# Shaping a minibinder against Psychrobacter OsmC

Our target is the putative stress-induced protein OsmC from Psychrobacter, possibly just one domain of it: MKTSSSTTTIKENPHDNIKSNLPSNLRTQAIHLQSNNRIITDAPTDNHGKGEAFSPTDLLATSLGSCILTIIGIKAEAMDIDISGTTAEVTKVMAAKPRRVSEIHVVVNFSKALDESTLKRL

We start from this 92-residue minibinder: QKKKEPNQMRIIIKEKGLDNADFVNDVQKALQVYHKADDEDDYFEVIDSNGDWSYYPEIRRDKEDGKHRDFVDVYGERDGKVYELFEIVIER

In silico complex, binder last:
């Protein structure tokens, strides 16, 4: 695949699949065009914002937390284990010079007790 | 101190110089390699190749104080030189 097709035209939406804008006050709105679902961002208080919504880097951390939950959910489903209600707590750690995400900590709290062998496989 | 329940998993990812966009994607690929590896695999597997760069995780499995702690150290290699990129620690 890496050496094969141009830009994965079969998988690629022929146009943009997300539209974003900057209406005002360092806030953005992103629209998932297929579903019309919307995400609002606000810059954090330590970077000229009011911290009243996810920051752009919060979305990066959140995407990883959601990816981890999805991977675990798929594995649990394959094992015929229902872990609906499992949560993830995501902590973003910023570094300076330059300003960047330097760490992401994810704590997964399973919705029920799992034995040691099951937990190891997830 | 809050007692950790046996039904928790902690994942800690520490960046070593990648920009944020590459960081998230490469972590996802490294986790895929980690989840494919079984208990006996202490090996590297190239997770991406972009131009002359190769990216590979090195998996190390440890058990301390009743906790299972796995380390996925991801390196980039170019022209025989190895650079540390990030580390994922998975604790159960």
């Amino acid at each position: 695949m890496k050496t094969s097709s141009s830009t994965t035209t079969i998988k690629e939406n022929p146009h943009d699949n997300i539209k974003s804008n900057l209406p005002s006050n360092l806030r953005t709105q992103a629209i998932h065009l297929q579903s019309n679902n919307r995400i609002i961002t606000d810059a954090p208080t330590d970077n000229h914002g009011k911290g009243e919504a996810f920051s752009p880097t919060d979305l990066l951390a959140t995407s990883l937390g959601s990816c981890i939950l999805t991977i675990i959910g798929i594995k649990a489903e394959a094992m015929d284990i229902d872990i609906s209600g499992t949560t993830a707590e995501v902590t973003k750690v910023m570094a300076a010079k330059p300003r960047r995400v330097s760490e992401i900590h994810v704590v997964v709290n399973f919705s029920k007790a799992l034995d040691e062998s099951t937990l190891k496989r997830l | 101190q809050k007692k950790k329940e046996p039904n928790q998993m902690r994942i800690i990812i520490k960046e070593k110089g990648l920009d944020n966009a590459d960081f998230v994607n490469d972590v996802q690929k490294a986790l895929q390699v980690y989840h494919k590896a079984d208990d006996e695999d202490d090996y590297f597997e190239v997770i991406d190749s972009n131009g002359d760069w190769s990216y590979y995780p090195e998996i190390r499995r440890d058990k301390e104080d009743g906790k299972h702690r796995d380390f996925v150290d991801v390196y980039g290699e170019r022209d025989g030189k190895v650079y540390e990129l990030f580390e994922i620690v998975i604790e159960r």

Let's begin with the site. The binder's first strand pairs with the target's backbone from S102 to F110. Its first helix lies against a largely hydrophobic helical face, including target L60, L64, C67, I68 and I71. Off to one side, binder H68 and R92 reach target E116, L119 and K120.

Every complex here is a model, and every binding outcome is a prediction drawn from it, with nothing measured. Each trial makes one swap in the best design so far, which we call the baseline.

## Trial 1: I47T

We open with I47T, and the design ranks about the same. Position 47 lies in a binder loop, where neither isoleucine nor the more polar threonine keeps steady contact with the target. Elsewhere, binder I13 and F23 lose touch with target L64 and I104, at no apparent cost. We keep the starting design.

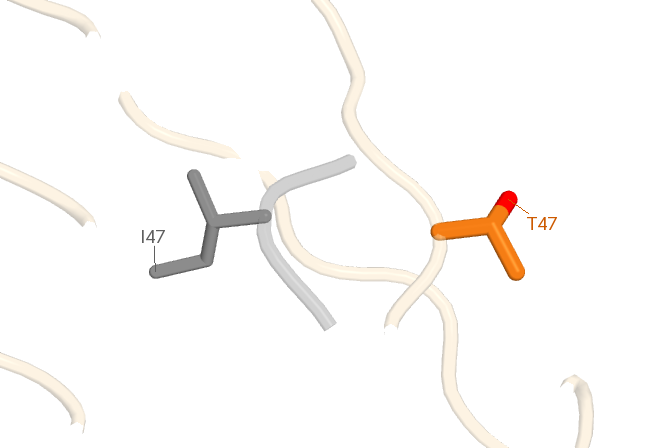
I47T, with the old binder laid onto the new pose; old side chains are gray, new ones orange and target residues blue, though none is near enough to draw here. The close-ups each come from a single predicted structure, whose polar contacts are dashed; the text follows the consensus of the predictions, so the two can differ.

## Trial 2: R92Y

With R92Y, computed binding goes down. This arginine, on the binder's fourth strand, rests against target L119 and K120 and hydrogen-bonds to the L119 backbone. Tyrosine touches the same residues but loses the bond, which may explain the drop. A new salt bridge from binder K63 to target E116 does not make up the difference.

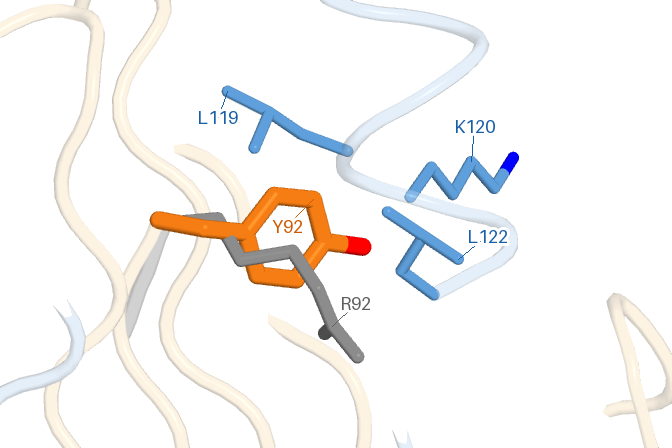
R92Y beside target L119, K120 and L122.

## Trial 3: N20V

Next comes N20V, which ranks far lower. The asparagine sits in the binder's first helix with no steady target contact, and the variant cannot be placed reliably, so contacts offer no explanation. Valine's branched, nonpolar side chain might suit this part of the helix poorly, but that is a guess.

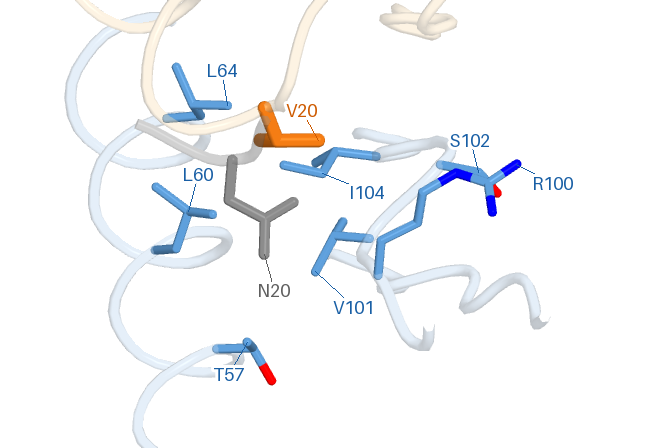
N20V with nearby target residues, including L60, R100, V101 and S102.

## Trial 4: R92F

The R92F variant is expected to be a weaker binder. Phenylalanine still lies against target L119 and K120, but its side chain has no donor for the hydrogen bond to the L119 backbone. Binder K63 again gains a salt bridge to target E116, while binder H35 slips off target I71. Surface contact alone seems a poor substitute for arginine.

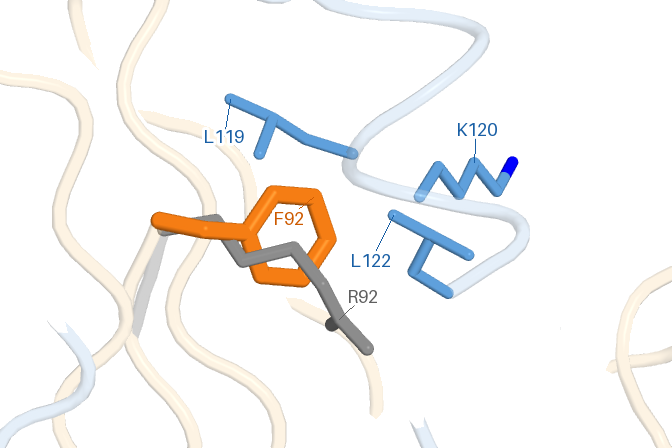
R92F next to target L119, K120 and L122.

## Trial 5: M9L

Now we try M9L, and computed binding falls sharply. From the first strand, methionine reaches into a hydrophobic cluster of target I72, F110 and L122. The shorter, branched leucine keeps the backbone bond to target V108 but misses L122. Binder F23 and V24 also lose target I104 and L60, so the cost may involve the helix as well as the strand.

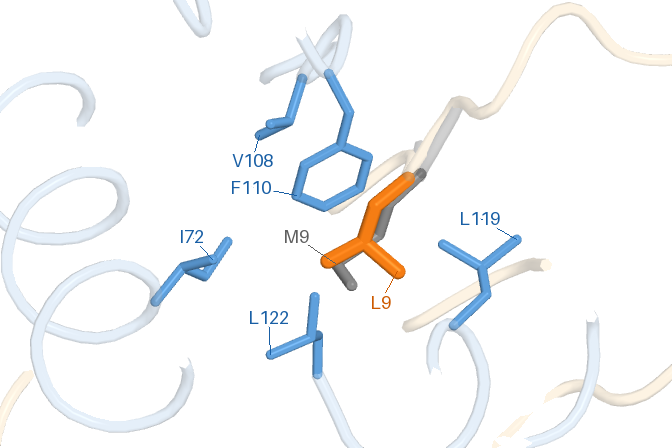
M9L among target I72, V108, F110, L119 and L122.

## Trial 6: I11H

I11H ranks worse than the baseline. Both versions of this first-strand residue touch target I68 and pair with the backbone of V106, but binder H35 loses its hydrogen bond to the backbone of target L122. A polar ring probably fits this greasy patch less comfortably than isoleucine does.

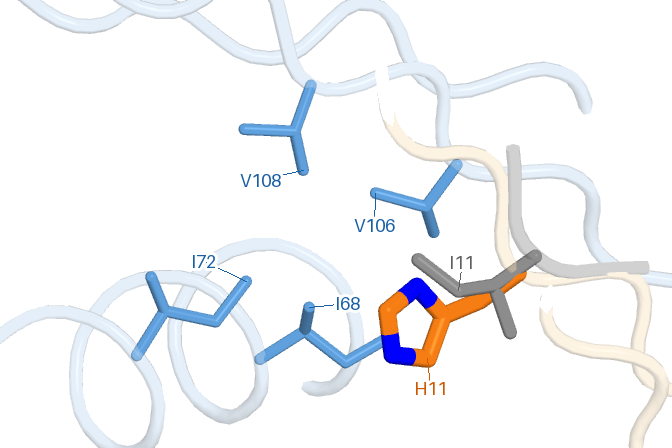
I11H facing target I68, I72, V106 and V108.

## Trial 7: R92Q

What about R92Q? It ranks lower. Glutamine stays against target L119 but gives up both the hydrogen bond to its backbone and the contact with K120, and binder M9 parts from target L122. Glutamine can donate hydrogen bonds, so what it lacks may be arginine's reach or charge.

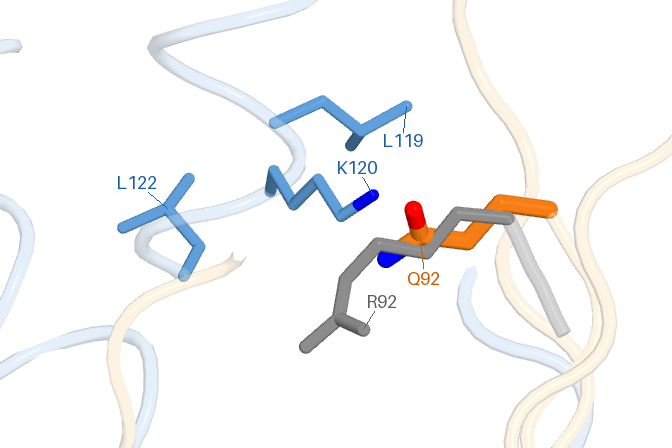
R92Q near target L119, K120 and L122.

## Trial 8: E15I

E15I is expected to make a much weaker binder. At the end of the first strand, glutamate forms a salt bridge with target R100 and pairs with the backbone of S102. With isoleucine, no trustworthy arrangement of the complex emerges, so we can only infer that this spot prefers a polar side chain. The starting design is still our baseline.

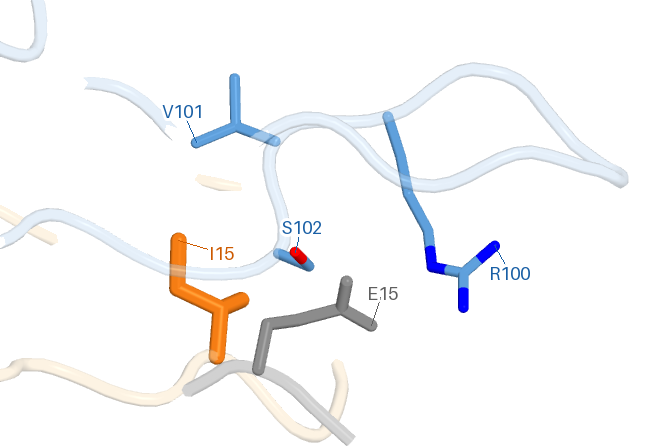
E15I with target R100, V101 and S102.

## Trial 9: I13A

With I13A, computed binding goes up. Alanine gives up isoleucine's contact with target L64 while preserving the first strand's backbone bond to target I104. Around it, binder K14 gains a salt bridge to target E103, and binder F23 moves from target I104 to V101 and S102. A smaller side chain may let the strand and helix settle more comfortably against the target. We carry I13A forward in the new baseline.

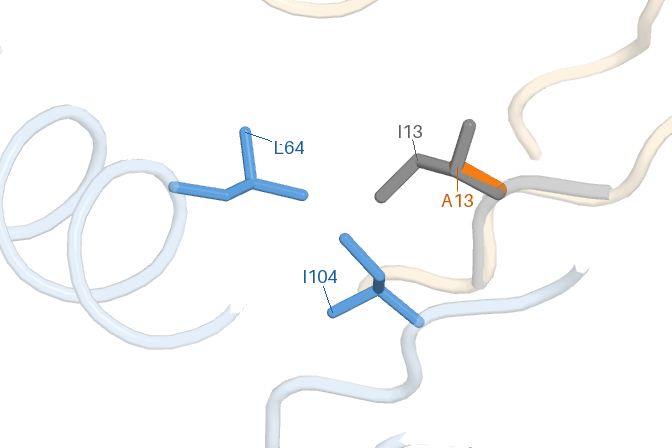
I13A alongside target L64 and I104.

## Trial 10: M9L

M9L, now made alongside A13, ranks level with the baseline. Leucine again holds target I72 and F110 and misses L122. This time the binder's helix loses no contacts, and binder D19 picks up target P98. Losing L122 is therefore unlikely to explain the earlier drop by itself: the effect of a swap depends on its surroundings. Methionine stays.

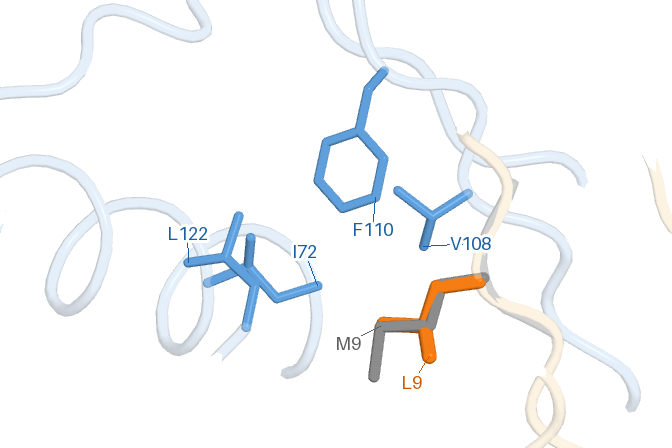
M9L amid target I72, V108, F110 and L122.

## Trial 11: I11N

The I11N swap ranks far worse. It replaces the isoleucine that leans on target I68 with a small polar amide, and the variant's placement is too uncertain for us to read new contacts. Together with the histidine result, this suggests that position 11 needs a hydrophobic side chain.

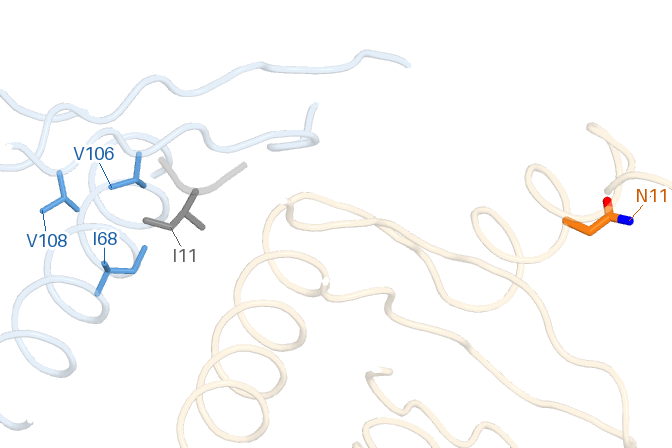
I11N laid onto the earlier design's pose, with target I68, V106 and V108.

## Trial 12: A13Y

For A13Y, computed binding goes down steeply. Tyrosine restores contact with target L64 and keeps the backbone bond to I104, but the binder shifts on the target. Despite some new contacts, binder P6, M9 and D19 lose target K112, I72 and R100, respectively. Alanine ranks above isoleucine and far above tyrosine, which points to limited room here.

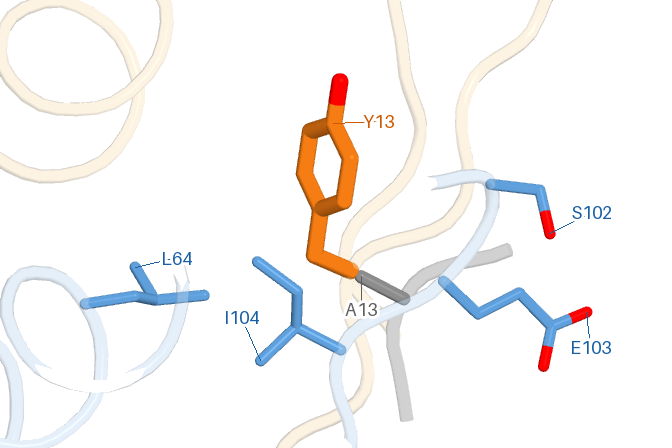
A13Y near target L64, S102, E103 and I104.

## Trial 13: P6E

P6E leaves the ranking essentially unchanged. Proline, in the loop before the binder's first strand, touches target K112, whereas glutamate only grazes target L119. Next door, binder N7 trades target L119 for A113. These loop contacts appear to be exchangeable, and the baseline keeps its proline.

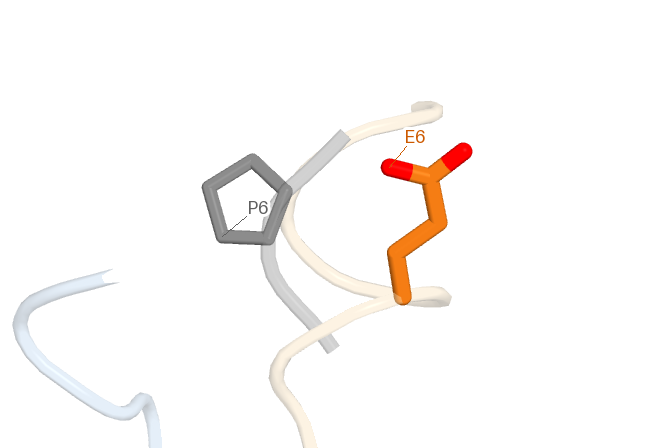
P6E, with the old binder laid onto the new pose and no target residue close enough to draw.

## Trial 14: R92Y

On the baseline carrying A13, R92Y ranks lower. Tyrosine once more sits against target L119 and K120 without arginine's hydrogen bond, and binder M9 loses target I72 and L122. Every replacement tried at position 92 loses that bond, which strengthens the case that it matters.

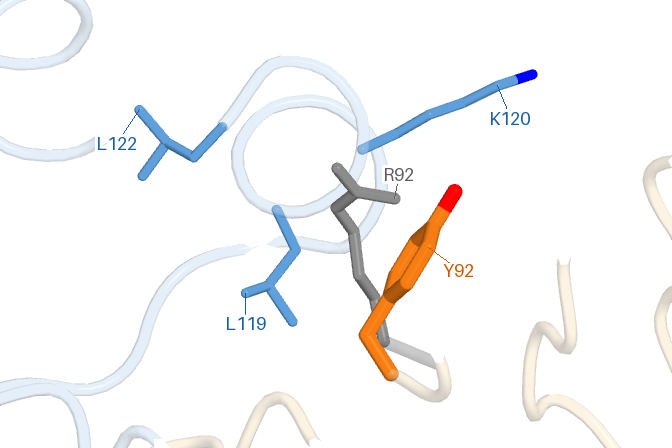
R92Y against target L119, K120 and L122.

## Trial 15: K63R

Computed binding holds about steady with K63R. In this baseline, the lysine on the binder's second strand forms a salt bridge with target E116. Arginine has the same charge but finds no lasting partner, and binder H68 also loses its hydrogen bond to E116. These polar links seem to contribute little, perhaps because water competes for them. We keep lysine.

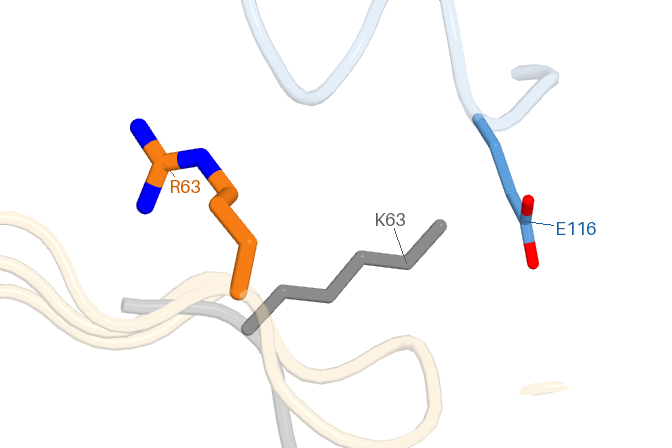
K63R and target E116.

## Trial 16: E15N

We turn to E15N, and it ranks higher. Asparagine gives up the salt bridge to target R100, keeps the backbone pairing with S102, and adds a hydrogen bond to the backbone of V101. Binder N20 now touches and hydrogen-bonds to V101 too, while binder K14 loses its salt bridge to target E103. A short polar side chain may suit this stretch of backbone better than glutamate, offering hydrogen bonds that isoleucine's side chain cannot. E15N joins the baseline.

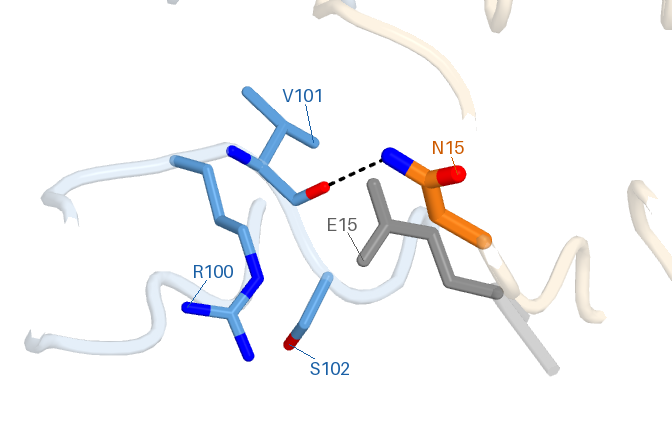
E15N beside target R100, V101 and S102.

## The design with I13A+E15N

The best design overall carries I13A+E15N and ranks far higher than the start, with a confidently predicted interface.

Here is its sequence: QKKKEPNQMRIIAKNKGLDNADFVNDVQKALQVYHKADDEDDYFEVIDSNGDWSYYPEIRRDKEDGKHRDFVDVYGERDGKVYELFEIVIER

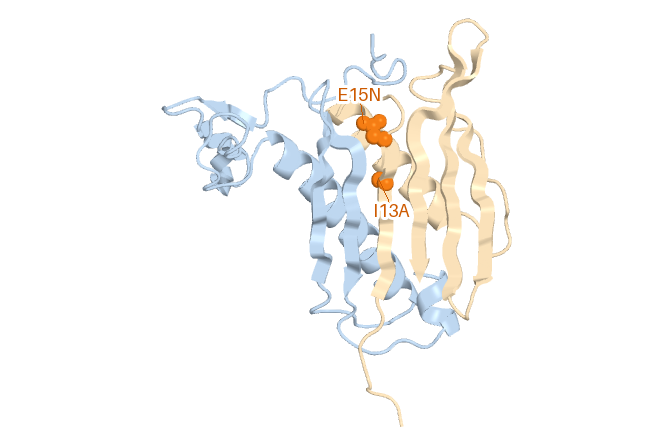
The whole final complex, with the target pale blue, the binder pale orange and the side chains changed by I13A+E15N as orange spheres.

So what does this target want? The predictions favor a binder strand whose backbone, at positions 7, 9, 11, 13 and 15, pairs with target F110, V108, V106, I104 and S102. Beside it, a helix presents hydrophobic F23, V24, V27 and L31 to target V101, I104, L60, L64 and I68, though no swap tests those helix positions.

Along the binder's strand, the predictions favor methionine at 9, with leucine tolerated only in the A13 background, and hydrophobic isoleucine at 11. Position 13 does best with a small alanine, and 15 with an asparagine that bonds to the target's backbone. Beyond the strand, they favor keeping asparagine at 20 and the arginine at 92 that bonds to target L119. The swaps tried at 6, 47 and 63 make little difference.

The choices to avoid, by these predictions, are polar side chains at 11, bulk at 13, branched hydrophobic residues at 15 or 20, and aromatic rings or glutamine at 92. Here, a comfortable fit and hydrogen bonds to the target's backbone appear to count for more than salt bridges.